# Single edits to a nanobody against toxin ParE1/3/4

The target is the bacterial toxin ParE1/3/4.

Target sequence: MQVKWLKKALQNLDAEAEYIAEKDPAAARTVVQRIVNSISLLPETPTLGRPGRIPGTRELIVVDTRYIVPYRVRPRLRRIEILRIFHSSRRPPNRW

Starting nanobody, numbered sequentially along the chain: EVQLVESGGGLVQAGGSLRLSCVASGIDFFRRRKAWYRQPPGNERDWVATIGRWIDHYADSVKGRFTVSRDNAKNTLYLQMNSLEPEDTATYYCWDIKKEIWGQGTLVTVSS

Folding the sequences together gives this model.
Amino acid sequence: MQVKWLKKALQNLDAEAEYIAEKDPAAARTVVQRIVNSISLLPETPTLGRPGRIPGTRELIVVDTRYIVPYRVRPRLRRIEILRIFHSSRRPPNRW
Amino acid sequence: EVQLVESGGGLVQAGGSLRLSCVASGIDFFRRRKAWYRQPPGNERDWVATIGRWIDHYADSVKGRFTVSRDNAKNTLYLQMNSLEPEDTATYYCWDIKKEIWGQGTLVTVSS
Repeated sequence: MQVKWLKKALQNLDAEAEYIAEKDPAAARTVVQRIVNSISLLPETPTLGRPGRIPGTRELIVVDTRYIVPYRVRPRLRRIEILRIFHSSRRPPNRW
Repeated sequence: EVQLVESGGGLVQAGGSLRLSCVASGIDFFRRRKAWYRQPPGNERDWVATIGRWIDHYADSVKGRFTVSRDNAKNTLYLQMNSLEPEDTATYYCWDIKKEIWGQGTLVTVSS
């Protein structure tokens, strides 16, 4: 299975990292690495995330961060689609 | 206004190499947050690689074969593509993550 980062997910990661980096560049790097590393586990274990709030999705909780990664498993396409990255204190959108 | 222009595509035999360039013009090149995408014939655009401020990361299908780099003095991103396979045939696009701007694309054709 291959991981596909959707455009919004790349934008989310970039915006969150930039926000953190304004005050603490080392923390921004650490958070980015943890998010990317956690996502890299999904090809081997697509069910690692919990069932998502939006039907047909799952949510990966990124350990030691406050970030959540909604994703979708597309078995016929052999893909895992990274839909968003958001802070756990925010409401997810009604749809992706 | 930011503009992105890709170049360096062409016809290459399997096992060959190409280096793509993405030249950025405008005020936002300092952000340096770009991605490479590719669109195989008849398919949707797929993510290839991201050049980031902190880490670079790659699609599984290109890891170990493709490398991103940048030249800040020239406002240019590069995609070095090695060990090319026919499945790498696509139009390659540079995408500015923050401004949501695409280049016009450069065609790479890998023949057997």

All structures and binding outcomes here are computed predictions, not measurements.

## Trial 1: R31L

Binder R31, in CDR1, forms a salt bridge with target E18. With leucine in its place, predicted affinity decreases, and the nanobody cannot be placed reliably on the target. Losing the charge pair is a plausible cause. The starting design remains the incumbent.

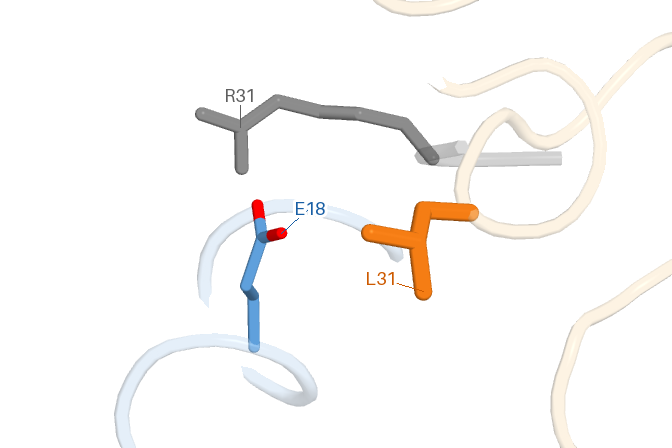
R31L beside target E18, with the old side chain gray, the new one orange and target residues blue. Each close-up shows one of several predicted models, with close polar atoms joined by dashes; the discussion ignores those that don't recur across predictions.

## Trial 2: W95E

In CDR3, W95 rests against target K7, L10 and Q11. Substituting glutamate lowers predicted affinity and leaves the binding mode uncertain. Although an acid could pair with K7, it probably cannot replace the broad ring covering this stretch of helix. The edit is dropped.

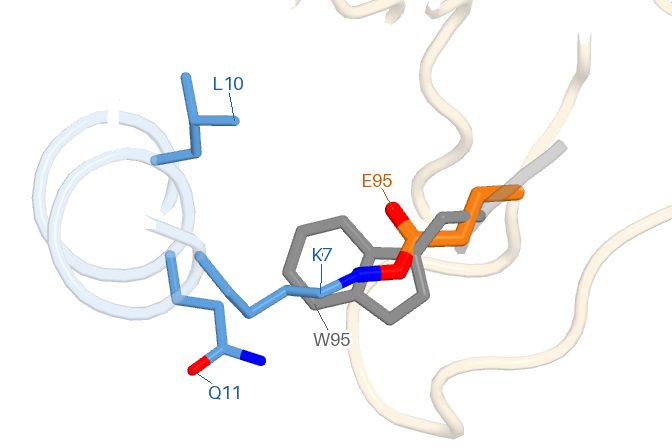
W95E with target K7, L10 and Q11.

## Trial 3: E100D

CDR3 residue E100 lies against target Q11 and hydrogen-bonds to it. Predicted affinity increases when it is shortened to aspartate. D100 gives up Q11 for a salt bridge with target K7, suggesting that the shorter side chain holds the same charge where it is more useful. This design becomes the incumbent.

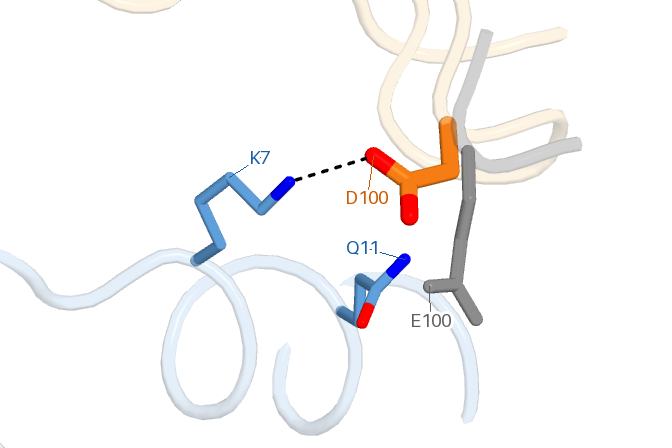
E100D with target K7 and Q11.

## Trial 4: W54I

W54, in CDR2, covers target A17, A21, A28 and R29. Isoleucine leaves predicted affinity about the same. I54 reaches only A21 and R29. Elsewhere, binder W47 gains target L10 and I55 gains R29, while binder Y37 and H57 lose target W5 and I55 loses V36. These shifts may roughly cancel, and the incumbent stands.

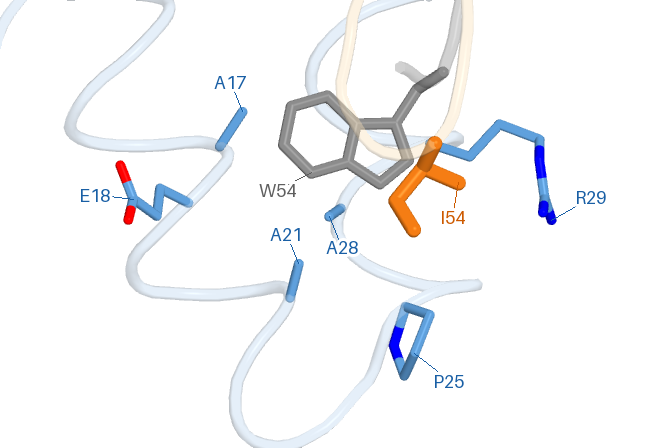
W54I with target A17, A21, A28, R29 and nearby residues.

## Trial 5: W54F

The same tryptophan, over the target's alanines and R29, now becomes phenylalanine. Predicted affinity increases. F54 keeps A17, A28 and R29, trades A21 for V32, and makes a backbone hydrogen bond to R29, although binder I97 loses target L10. The smaller ring may sit more comfortably on this largely nonpolar patch. W54F is carried forward.

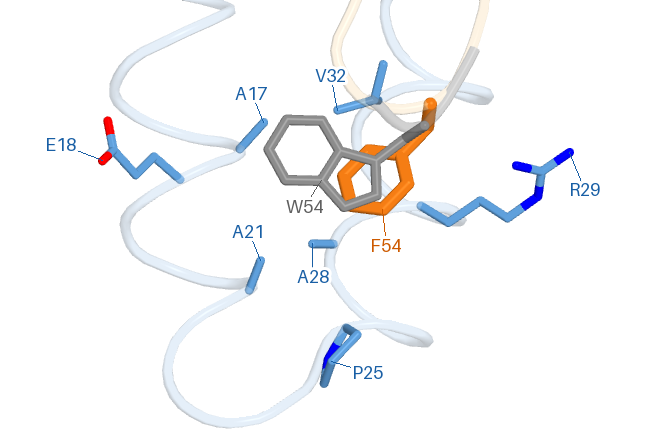
W54F with target A17, A21, A28, R29, V32 and nearby residues.

## Trial 6: F54D

Aspartate replaces the ring that contacts target A17, A28, R29 and V32. The result is a decrease in predicted affinity. D54 only grazes target P25 and R29, forming no salt bridge, and binder Y37, I55 and H57 lose the same contacts as in trial 4. A short, charged side chain seems poorly suited to this patch, so F54 stays.

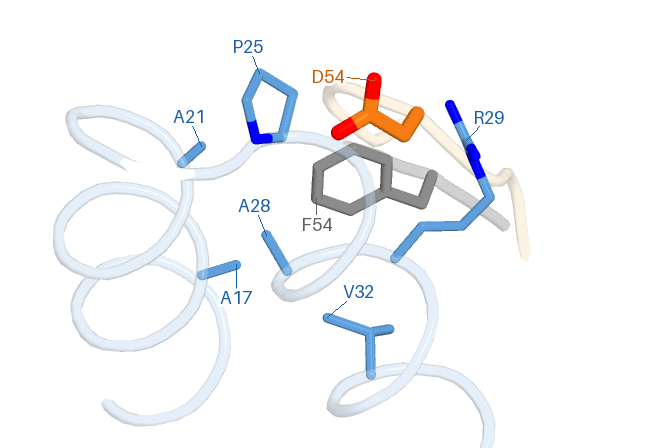
F54D with target P25, A28, R29, V32 and nearby residues.

## Trial 7: I97G

I97, in CDR3, leans on target Q11 and D14 and makes a backbone hydrogen bond to Q11. With glycine, predicted affinity decreases sharply, and no dependable complex emerges. Removing the side chain probably costs packing and loosens the backbone that makes the bond. I97 is retained.

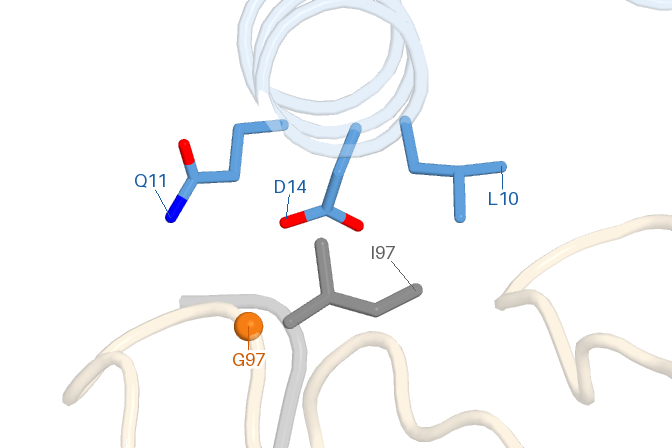
I97G with target L10, Q11 and D14.

## Trial 8: R53P

CDR2 residue R53 touches target A17. Proline here decreases predicted affinity. P53 makes no consistent contact with the target, though binder I97 regains target L10. Proline likely lacks the reach for the helix and may also strain the loop. The incumbent is unchanged.

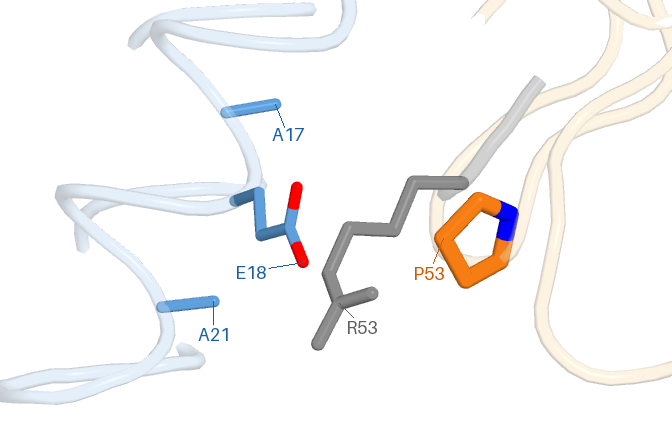
R53P with target A17, E18 and A21.

## Trial 9: D100E

Binder D100, paired with target K7, returns to glutamate. Predicted affinity decreases. E100 resumes its packing and hydrogen bond with target Q11 and loses the salt bridge. This mirrors trial 3 and supports the inference that side-chain length decides which partner the acid finds. D100 is kept.

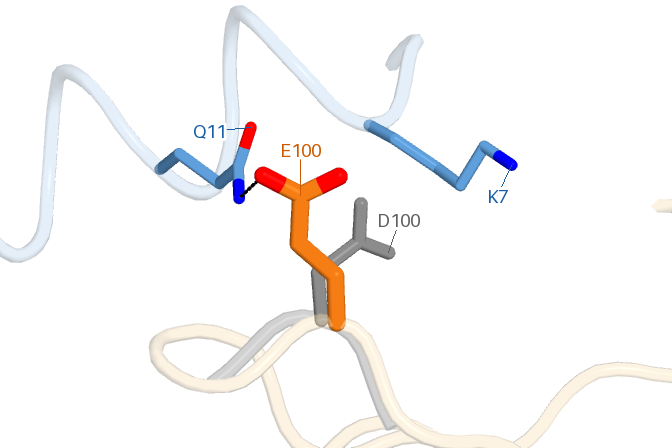
D100E with target K7 and Q11.

## Trial 10: R53M

Methionine takes the place of R53, which contacts target A17. This edit increases predicted affinity. M53 lies against both A17 and E18 of the target, and binder I97 regains target L10. Arginine made no salt bridge here, so a long, flexible, nonpolar side chain may supply the reach that proline lacks without an unpaired charge. R53M joins the incumbent.

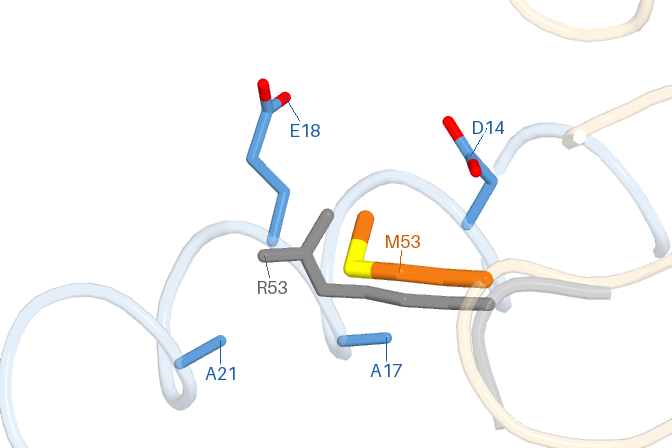
R53M with target D14, A17, E18 and A21.

## Trial 11: R33S

R33, in CDR1, rests on target D14 and forms salt bridges with D14 and E18. Predicted affinity is essentially unchanged by serine. S33 hydrogen-bonds to D14, while binder T50 loses target L10. The hydrogen bond may compensate for the lost charge pairs in this design, but the edit is not adopted.

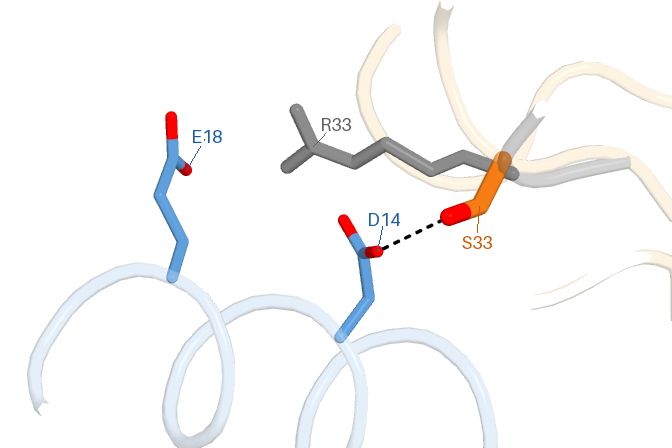
R33S with target D14 and E18.

## Trial 12: F54W

F54 now contacts target A17, A21, A28 and R29, with its backbone bonded to R29. Restoring tryptophan brings a large decrease in predicted affinity. W54 keeps all these contacts, but binder R33 loses its salt bridge with target E18, T50 loses L10, and M53 loses A17. The bulkier ring appears to disturb the rest of the interface, and phenylalanine remains.

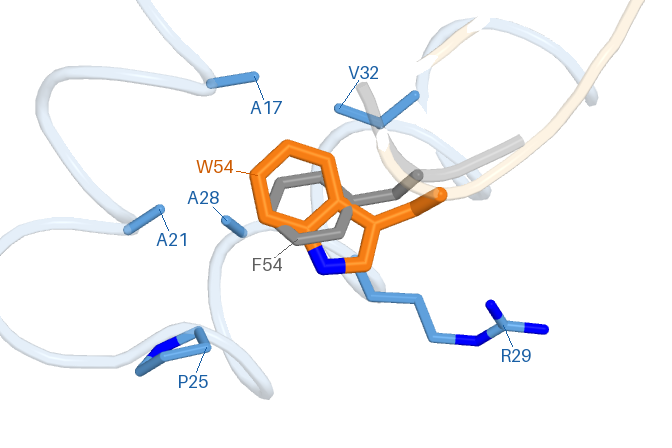
F54W with target A17, A21, A28, R29 and nearby residues.

## Trial 13: K98E

CDR3 residue K98 forms a salt bridge with target E18. When its charge is reversed, predicted affinity decreases steeply and the modelled pose becomes unreliable. Glutamate would face the acidic D14 and E18 of the target, so repulsion is the likely reason. The lysine is preserved.

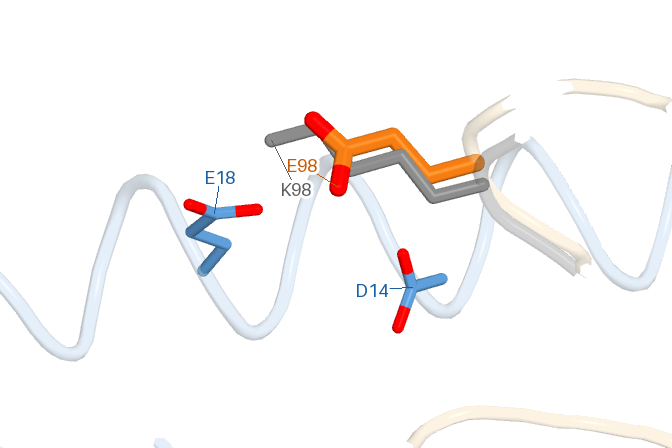
K98E with target D14 and E18.

## Trial 14: R33L

R33, still bridging target D14 and E18, is changed to leucine. Predicted affinity decreases greatly. L33 merely rests against D14; binder F54 gains target V32, and T50 loses L10. Serine also removed the charge in this same incumbent, so the difference may be that leucine covers the acid without offering a polar partner. The edit is discarded.

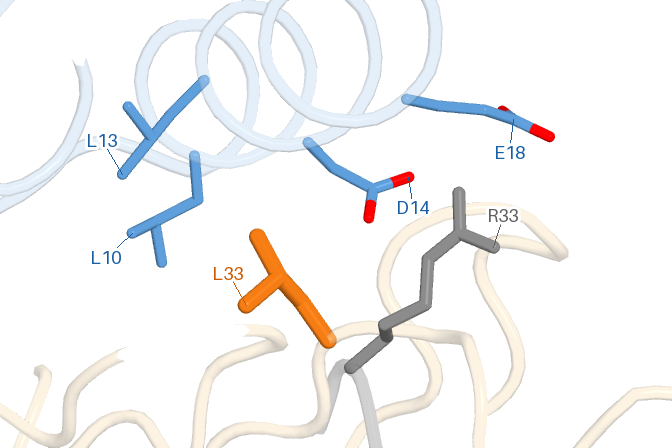
R33L with target L10, L13, D14 and E18.

## Trial 15: I97Y

Tyrosine replaces I97, which contacts target L10, Q11 and D14 and bonds to Q11 through its backbone. A large decrease in predicted affinity follows, with no trustworthy placement of the binder. Taken with the glycine result, this suggests a space that needs filling but cannot take a large ring. Isoleucine stays.

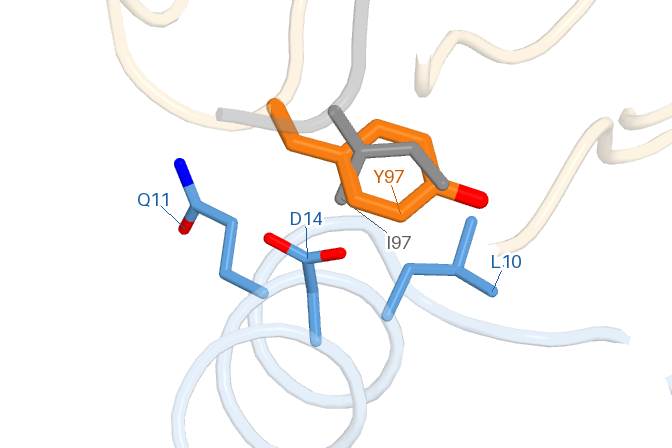
I97Y with target L10, Q11 and D14.

## Trial 16: G52T

G52, in CDR2, has no consistent contact with the target. With threonine, predicted affinity increases. T52 only brushes target L13 and V32, while binder D46 loses its salt bridge with target K4, and binder M53 and F54 lose target A17. These contacts do not explain the gain, though threonine may stiffen the loop. This design becomes the incumbent.

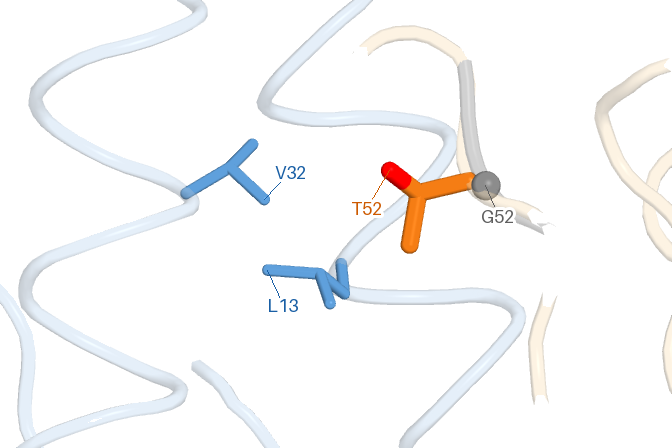
G52T with target L13 and V32.

## Trial 17: D28N

Binder D28, in CDR1, makes no lasting contact with the target. Changing it to asparagine has no appreciable effect on predicted affinity. N28 also stays clear of the target, so the charge here probably matters little. The incumbent keeps D28.

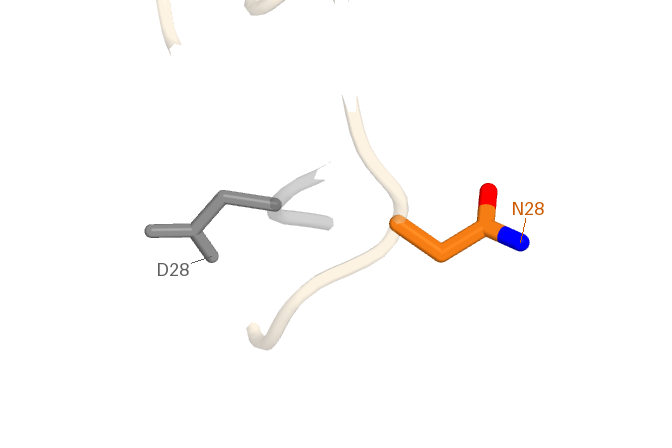
D28N, with no target residue close enough to be drawn.

## Trial 18: R33S

Serine again replaces R33 and its salt bridges with target D14 and E18, now in the incumbent carrying T52. Predicted affinity decreases sharply. S33 still hydrogen-bonds to D14, but framework contacts disappear: binder E44 and R45 lose their bonds to target K4, and W47 loses target V3. Only G52T separates this background from that of trial 11, so the pose with T52 may depend more on the arginine. R33 is retained.

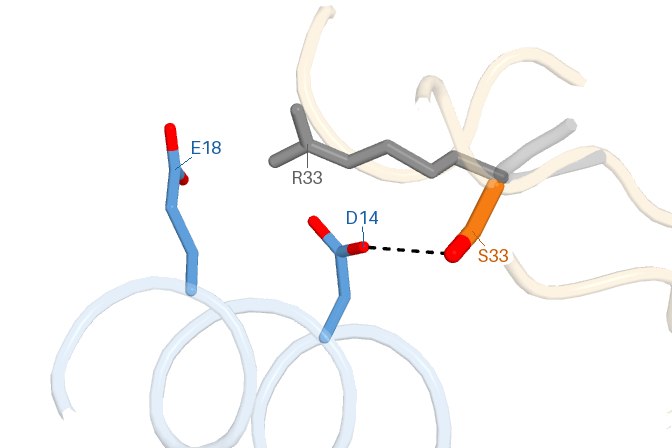
R33S with target D14 and E18.

## The final design: G52T/R53M/W54F/E100D

The best design is the incumbent from trial 16. Its predicted affinity is greatly increased over the start, and its interface is modelled with confidence.

Final sequence: EVQLVESGGGLVQAGGSLRLSCVASGIDFFRRRKAWYRQPPGNERDWVATITMFIDHYADSVKGRFTVSRDNAKNTLYLQMNSLEPEDTATYYCWDIKKDIWGQGTLVTVSS

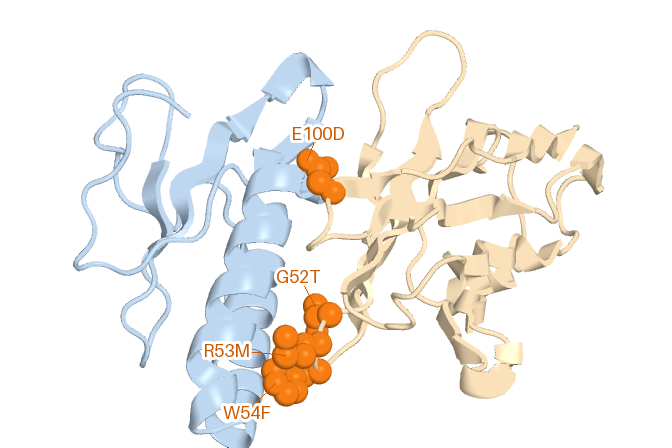
The final complex, with the target pale blue, the binder pale orange and side chains that differ from the start as orange spheres.

## What the predictions favor for this target

The predictions favor positive charge facing the target's D14 and E18, supplied by binder R33 and K98, and a short acid, D100, facing target K7. Along target K7, L10, Q11 and D14, they favor the broad ring of binder W95 and the medium-sized aliphatic I97.

In CDR2, they favor threonine at 52, a flexible nonpolar methionine at 53, and phenylalanine at 54 against target A28 and R29. Binder I55 and H57 extend the interface over target V32, Q33, V36 and W5, while framework residues Y37, E44, R45 and W47 hold the target's strand from V3 to W5, although no trial edits these positions.

Binder substitutions to avoid are acids at 54, 95 and 98, glutamate at 100, leucine at 31 or 33, proline at 53, tryptophan at 54, and glycine or tyrosine at 97. Serine at 33 is tolerated with G52 but disfavored with T52, so an apparently neutral edit needs rechecking when the design around it changes.